Scientist: The target is the S23 ribosomal protein from the Parcubacteria group, possibly a single domain of it: MEQIKNFWELEAWKKANVLAIEIYILTKNFPLEEKYGMISQLRRAATSVAANIAEGFSRYHYKDKIKFYYNGRGSASEVQSFIIFCKDIGFVDAKRALEIVGKYNEELRLLNGLINSISKQIS

The starting design is an 87-residue minibinder: MSAAERKALAKKLGKQLAKVFRQMLMTAIARQRARRRGRSTRRHDRRLRRLQRRLRRLARRFAEVKGDPQIEGNLLGMMGRMLRAFQ

Predicted complex (target, then binder):
Amino acid sequence: MEQIKNFWELEAWKKANVLAIEIYILTKNFPLEEKYGMISQLRRAATSVAANIAEGFSRYHYKDKIKFYYNGRGSASEVQSFIIFCKDIGFVDAKRALEIVGKYNEELRLLNGLINSISKQIS
Amino acid sequence: MSAAERKALAKKLGKQLAKVFRQMLMTAIARQRARRRGRSTRRHDRRLRRLQRRLRRLARRFAEVKGDPQIEGNLLGMMGRMLRAFQ
Repeated sequence: MEQIKNFWELEAWKKANVLAIEIYILTKNFPLEEKYGMISQLRRAATSVAANIAEGFSRYHYKDKIKFYYNGRGSASEVQSFIIFCKDIGFVDAKRALEIVGKYNEELRLLNGLINSISKQIS
Repeated sequence: MSAAERKALAKKLGKQLAKVFRQMLMTAIARQRARRRGRSTRRHDRRLRRLQRRLRRLARRFAEVKGDPQIEGNLLGMMGRMLRAFQ
């Protein structure tokens, strides 16, 4: 945490990146007709978490940084929502869905830590 | 209705919901493209209204079969988020 120089050193980014890969692997087994539906939407939301963390880290102004971290938090919640939908319609079993939702709860905790840290810098 | 029949119906409704969601996504993308090119969106708007009505009916029925009223709200919320993303 101290002397973080690159966004890929952030735990929030590392977890977001690993989770995006998990979503990519998960969605390989979805019906092909979902290519521009649930496959596309899940992959977009999952990659957006890591992308927003990287962008926020790279911004100079704290007020800009925090906007991107908020967007990352929103994208993480969006993945959870889509996973629940996929469970309900039978694309993902309940055990796997609970595991993924739980992992995104931890990601949300890490994002909240980044947001709180930046909020202290703004006040 | 038996447990097996309820499970089979839930699976059928889930497939129908997935199909309607895909159709709405494609139509919303096409509407956004037409709007950005300064073209009429009337055909897309009519199709989206029909698909939204179908989604609402399917979402209600799916929630009833699953015994979980939160499912309906979740599905309608997801529809709203998708439509806003492609305005």

How does it sit on the target?

Colleague: The binder has three helices, but the predictions don't settle on a position for it against the target. Every structure and binding effect here, however believable, is computed rather than measured.

Scientist: Take F86Y, in the binder's third helix. With no settled placement, Phe86 has no contacts to go by. Keep or toss, binding-wise?

Colleague: Keep; predicted binding improves. Tyr86 forms a hydrogen bond to the target's Gln41. Tyrosine retains the aromatic ring and adds a hydroxyl, which probably gives this end of the helix a polar anchor. This design becomes the template, the best so far, on which further mutations are made.

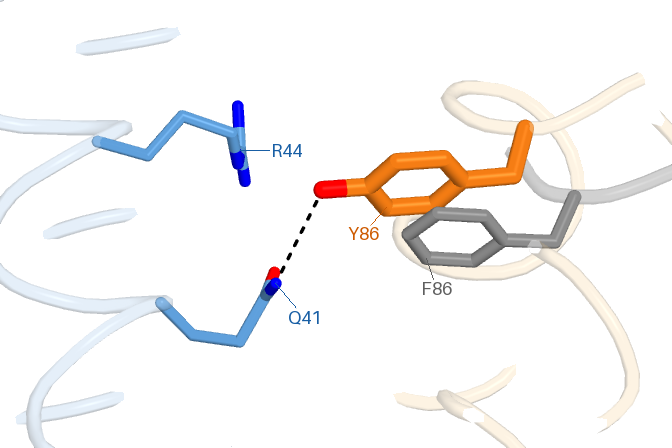
F86Y near target Gln41 and Arg44, with the old side chain in gray, the new one in orange and target residues in blue. Throughout, dashed lines are the polar contacts of just the one model drawn; some don't hold up in repeat predictions, and the text doesn't count them.

Scientist: Leu25, in the binder's first helix, rests against that same Gln41. In short, what is the expected effect of L25D?

Colleague: It is expected to diminish binding greatly, so Leu25 stays. The binder no longer has a reliable placement. Aspartate is shorter and charged, so it likely gives up leucine's packing while putting a carboxylate where water has poor access.

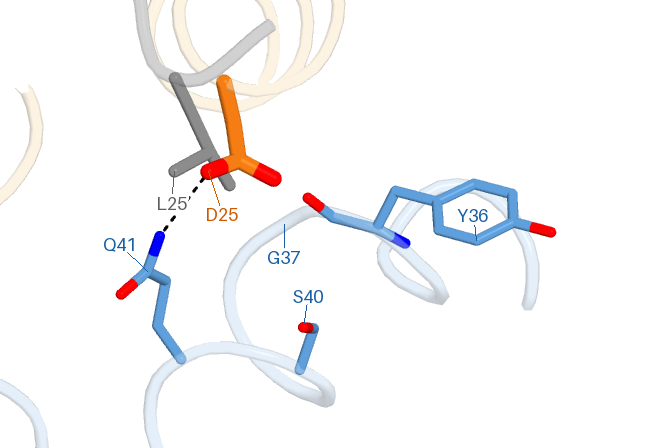
L25D with target Tyr36, Gly37, Ser40 and Gln41.

Scientist: Leu75, in the binder's third helix, lies against the target's Phe85. I'm worried L75K might wreck binding. Should I be?

Colleague: Yes, binding is predicted to worsen sharply, and no dependable complex emerges. The phenylalanine ring presumably needs a nonpolar neighbor, and burying lysine's charge there would be costly. The template keeps Leu75.

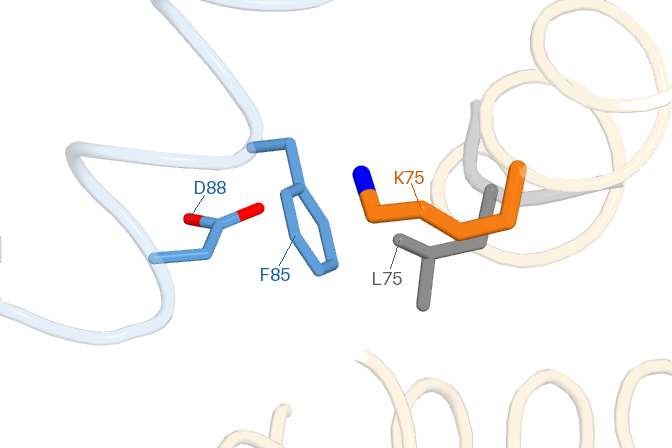
L75K with target Phe85 and Asp88.

Scientist: Farther along that helix, binder Ala85 has no consistent contact with the target. Would the A85R design bind better or worse than the template?

Colleague: Far better, by prediction, and it becomes the template. Arg85 packs against the target's Arg44, although that brings two positive charges close. The longer side chain's packing may outweigh the repulsion, and the target's acidic Glu78 nearby could help offset it.

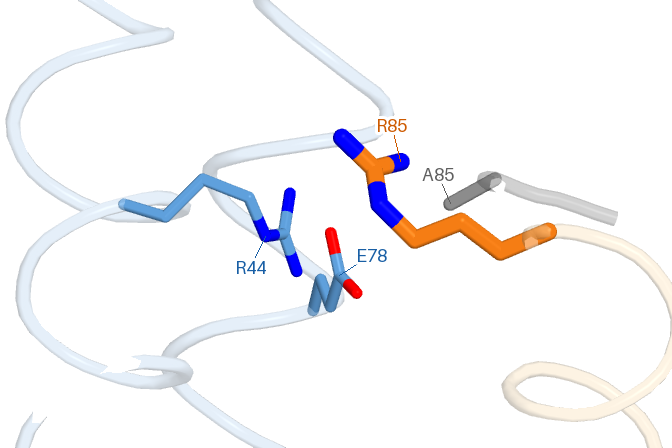
A85R with target Arg44 and Glu78.

Scientist: Ala18, in the binder's first helix, only grazes the target's Glu34, Ile89 and Phe91. Compared with the template, does A18N improve binding?

Colleague: No, predicted binding declines, so Ala18 stays. Asn18 hydrogen-bonds to Glu34 and packs against target Phe85 and Ile89. Meanwhile, binder Arg22 stops packing against Glu34 and gains a salt bridge to target Glu33. The added contacts don't explain the decline, though a larger polar residue may fit poorly beside this mostly hydrophobic patch.

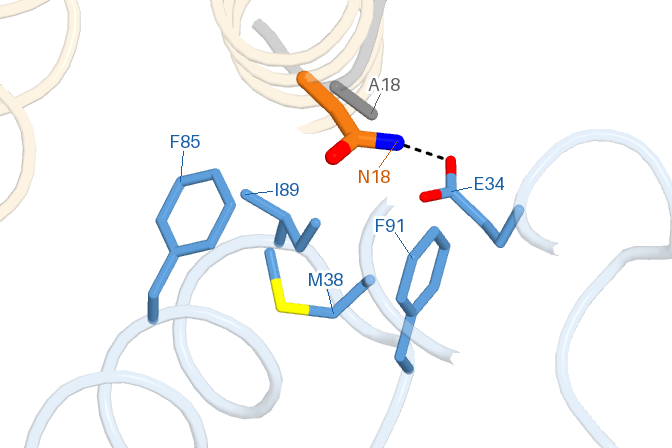
A18N with target Glu34, Met38, Phe85, Ile89 and Phe91.

Scientist: In the binder's second helix, Phe62 leans on the target's Asp88 and Ile89. With F62L, would the binder hold on more firmly?

Colleague: Yes, more firmly in the model, and Leu62 joins the template. It only brushes Asp88, but other binder residues gain: Ala18 packs against target Phe91, Phe21 meets target Phe85, and Lys66 hydrogen-bonds to the backbone of Asp88. Removing the bulky ring may let the surrounding surface seat more closely.

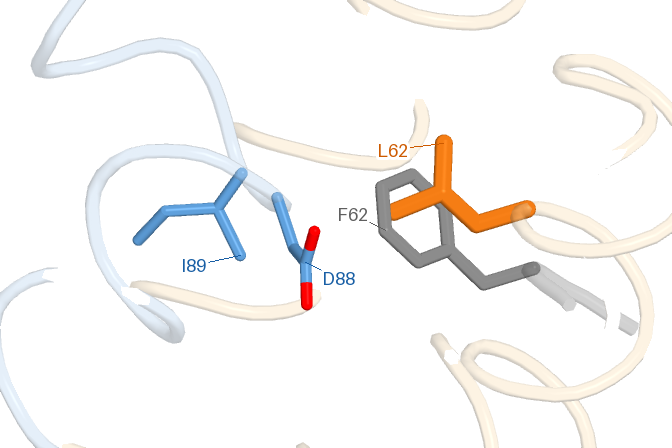
F62L with target Asp88 and Ile89.

Scientist: So binder Ala18 now sits against the target's Phe91. A18K: keep or toss?

Colleague: Toss; computed binding is much worse, and the binder's placement becomes uncertain. Both asparagine and lysine fare worse than alanine, which suggests this position has little room, little tolerance for polar groups, or both.

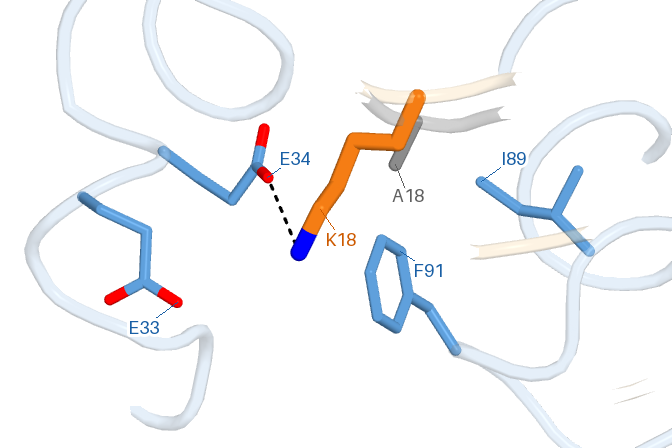
A18K with target Glu33, Glu34, Ile89 and Phe91.

Scientist: On the binder, Lys66 hydrogen-bonds to the backbone of target Asp88, and Tyr86 to target Gln41. Briefly, what should K66Y and Y86W do together?

Colleague: They are expected to weaken binding severely, and neither is kept. Tyr66 scarcely reaches Asp88, and Trp86 finds no stable partner. Binder Asp68 also moves away from the like charge of Asp88, but any relief seems too small to make up for two lost hydrogen bonds. Because the mutations come together, neither can be blamed alone.

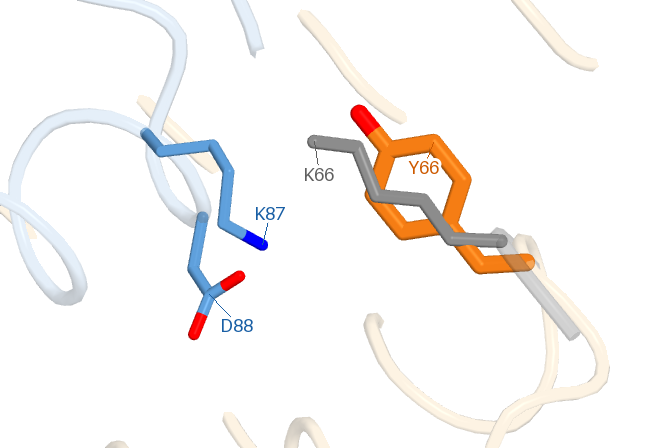
K66Y with target Lys87 and Asp88.

Scientist: Back to binder Leu75, which lies on the target's Phe85. Should I worry about L75F?

Colleague: No, it seems to leave predicted binding about where it is. Phe75 touches target Phe85, Asp88 and Ile89, but binder Asn74 loses its packing with target Ile84 and its hydrogen bond to Asp88. The gains and losses may cancel. Leu75 remains, although another hydrophobic residue is tolerated here.

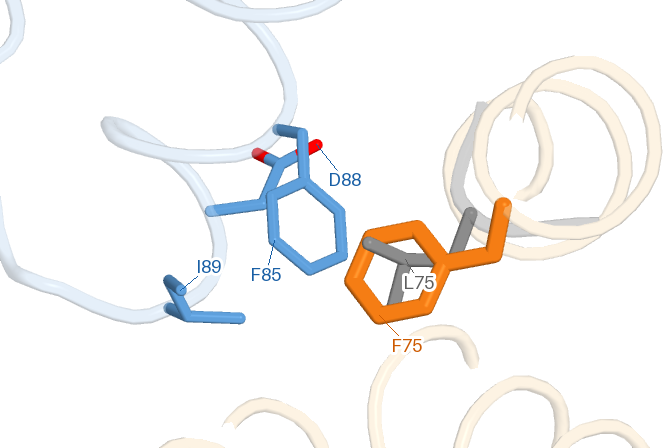
L75F with target Phe85, Asp88 and Ile89.

Scientist: Arg81, in the binder's third helix, hydrogen-bonds to the target's Ser81. Would R81M bind better or worse than the template?

Colleague: Better, according to the prediction, so Met81 is carried forward. It trades the hydrogen bond for packing against target Glu78, Ser81 and Phe82. A flexible, uncharged side chain probably covers this surface without the cost of stripping water from arginine's charge.

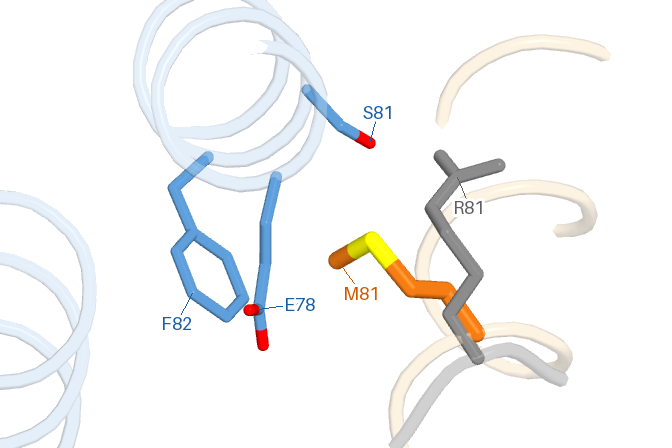
R81M with target Glu78, Ser81 and Phe82.

Scientist: Binder Leu62 makes only glancing contact with the target's Asp88. Does the L62S version improve on the template?

Colleague: No, modelled binding declines, and Leu62 stays. Ser62 touches Asp88 just as lightly, so the contacts don't account for it. Leucine may help hold the binder's own helices together, whereas serine is small, polar and less inclined to form a helix.

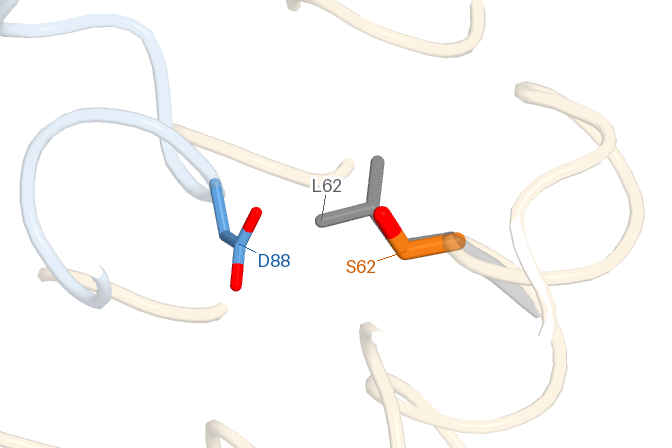
L62S with target Asp88.

Scientist: In the binder's third helix, Met78 packs against target Phe82 and Phe85. Binder Arg85 lies against target Arg44 and forms a salt bridge with target Glu78. With both M78A and R85H, would the grip be firmer?

Colleague: Yes, it is predicted to be firmer, and both enter the template. Ala78 still touches both rings, and its backbone hydrogen-bonds to target Ser81. His85 packs against Arg44 and hydrogen-bonds to it, giving up both the salt bridge and the like-charge pairing. Elsewhere on the binder, Arg22 gains contact with target Gly37, Met81 shifts from target Phe82 to Ser77, and Met82 picks up Phe82. Less bulk and less repulsion may let the helix settle closer, but neither mutation can be credited separately.

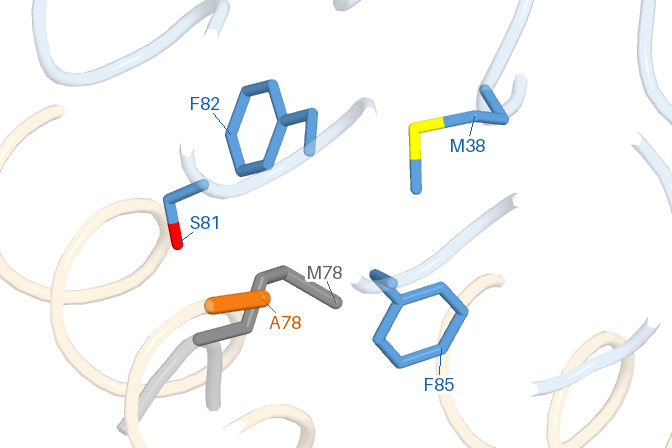
M78A with target Met38, Ser81, Phe82 and Phe85.

Scientist: Binder Met81 now rests on the target's Ser77 and Glu78. Is M81I one to keep or toss?

Colleague: Either; predicted binding is essentially unaffected, so the template retains Met81. Ile81 packs against target Glu78 and Phe82, apparently exchanging one contact for another of similar worth.

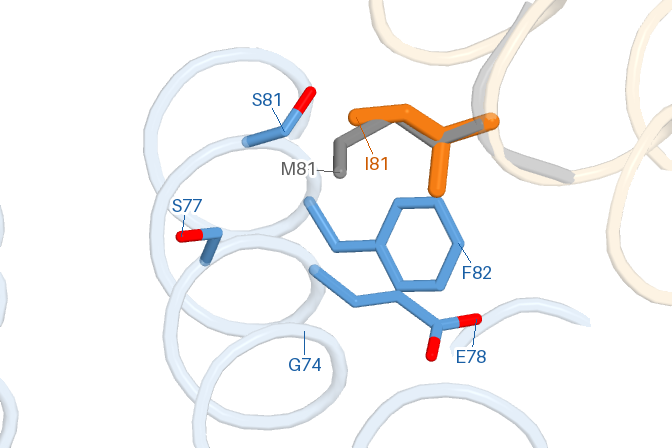
M81I with target Gly74, Ser77, Glu78, Ser81 and Phe82.

Scientist: And the short answer for M81L, replacing that same methionine on Ser77 and Glu78?

Colleague: It is expected to have no real effect, and Met81 again stays. Leu81 packs against target Glu78 alone. With methionine, isoleucine and leucine performing alike, nonpolar character seems to matter more here than exact shape.

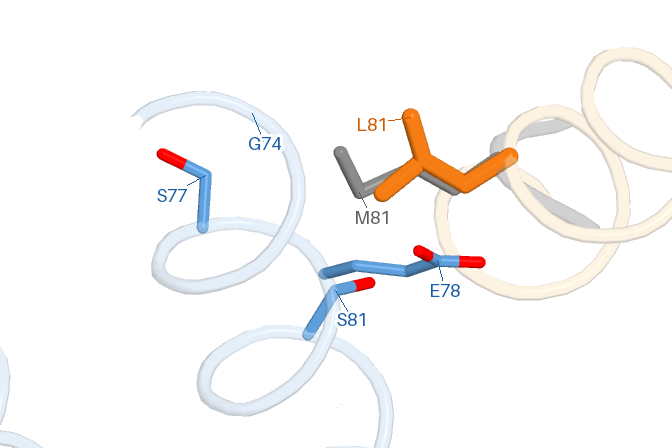
M81L with target Gly74, Ser77, Glu78 and Ser81.

Scientist: Binder Lys66 has that hydrogen bond to the backbone of target Asp88. Is there reason to fear that K66R spoils binding?

Colleague: No, computed binding is about the same. Arg66 also bonds to that backbone, so either long, positively charged donor appears to serve. The template keeps Lys66.

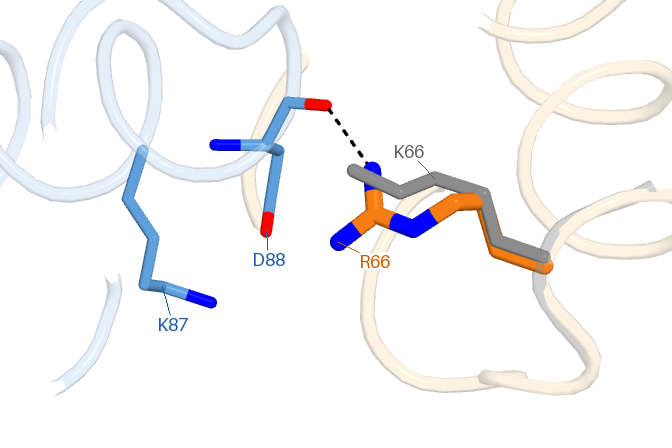
K66R with target Lys87 and Asp88.

Scientist: Phe21, in the binder's first helix, nestles against the target's Met38 and Phe85. Does F21R come out better or worse than the template?

Colleague: Worse, in the prediction, so Phe21 stays. Arg21 touches both residues and adds a hydrogen bond to target Gln41. However, binder Arg22 loses contact with target Gly37, and binder Ala78 loses its backbone bond to target Ser81. A charged group in this hydrophobic patch probably disturbs how both helices sit.

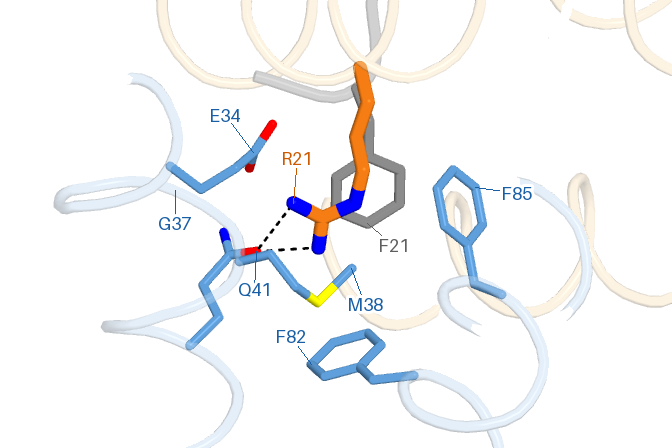
F21R with target Glu34, Gly37, Met38, Gln41, Phe82 and Phe85.

Scientist: Ile71, in the binder's third helix, presses on the target's Asp88. Does I71F give improved binding over the template?

Colleague: No, predicted binding falls steeply, and Ile71 stays. Phe71 still packs against Asp88, but binder Asn74 loses its hydrogen bond to that residue. The L75F design loses the same bond without harm, so that alone is an incomplete explanation. The larger ring may also crowd this part of the interface.

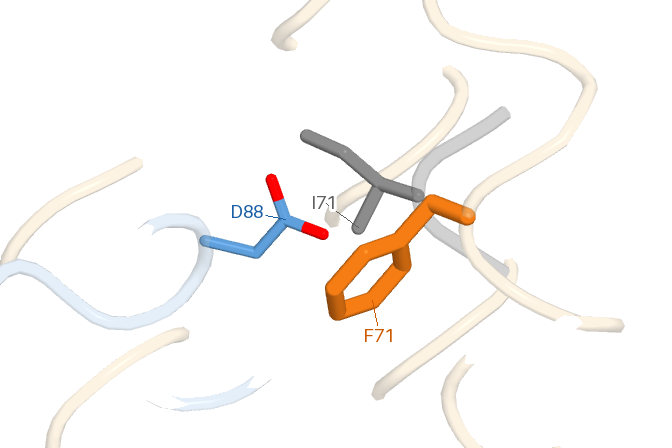
I71F with target Asp88.

Scientist: Which design is best overall?

Colleague: The one combining F62L, M78A, R81M, A85H and F86Y, relative to the start. It is predicted to bind far better than the starting design, with a confidently modelled interface. Its sequence is: MSAAERKALAKKLGKQLAKVFRQMLMTAIARQRARRRGRSTRRHDRRLRRLQRRLRRLARRLAEVKGDPQIEGNLLGAMGMMLRHYQ

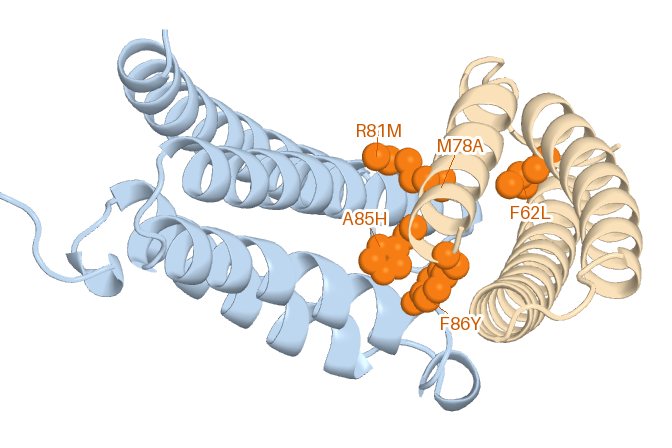
The whole final complex, with the target in pale blue, the binder in pale orange and side chains that differ from the start as orange spheres.

Scientist: What does this target want from a binder?

Colleague: The predictions favor nonpolar cover for the target's Met38, Phe82, Phe85, Ile89 and Phe91. The binder supplies it with Leu17, Ala18 and Phe21 on its first helix, and Leu75, Ala78 and Met82 on its third. Position 18 does best small, 75 accepts leucine or phenylalanine, and nearby 81 takes methionine, isoleucine or leucine.

Around that patch, they favor a mix of packing and hydrogen bonds. Target Gln41 is met by binder Leu25 and Tyr86, target Arg44 by binder His85, and target Glu34 by a salt bridge from binder Arg22. Arginine also does far better than alanine at binder position 85. At target Asp88, the binder offers Ile71 for packing, Asn74 for a hydrogen bond, and lysine or arginine at 66 to reach the backbone. Beside these, leucine at 62 does better than either phenylalanine or serine.

The predictions disfavor charged replacements at binder positions 21, 25 and 75, larger polar residues at 18, phenylalanine at 71, and giving up the hydrogen bonds at 66 and 86 together. A side chain can gain contacts and still lower predicted binding, so each mutation is best judged along with what happens to its neighbors.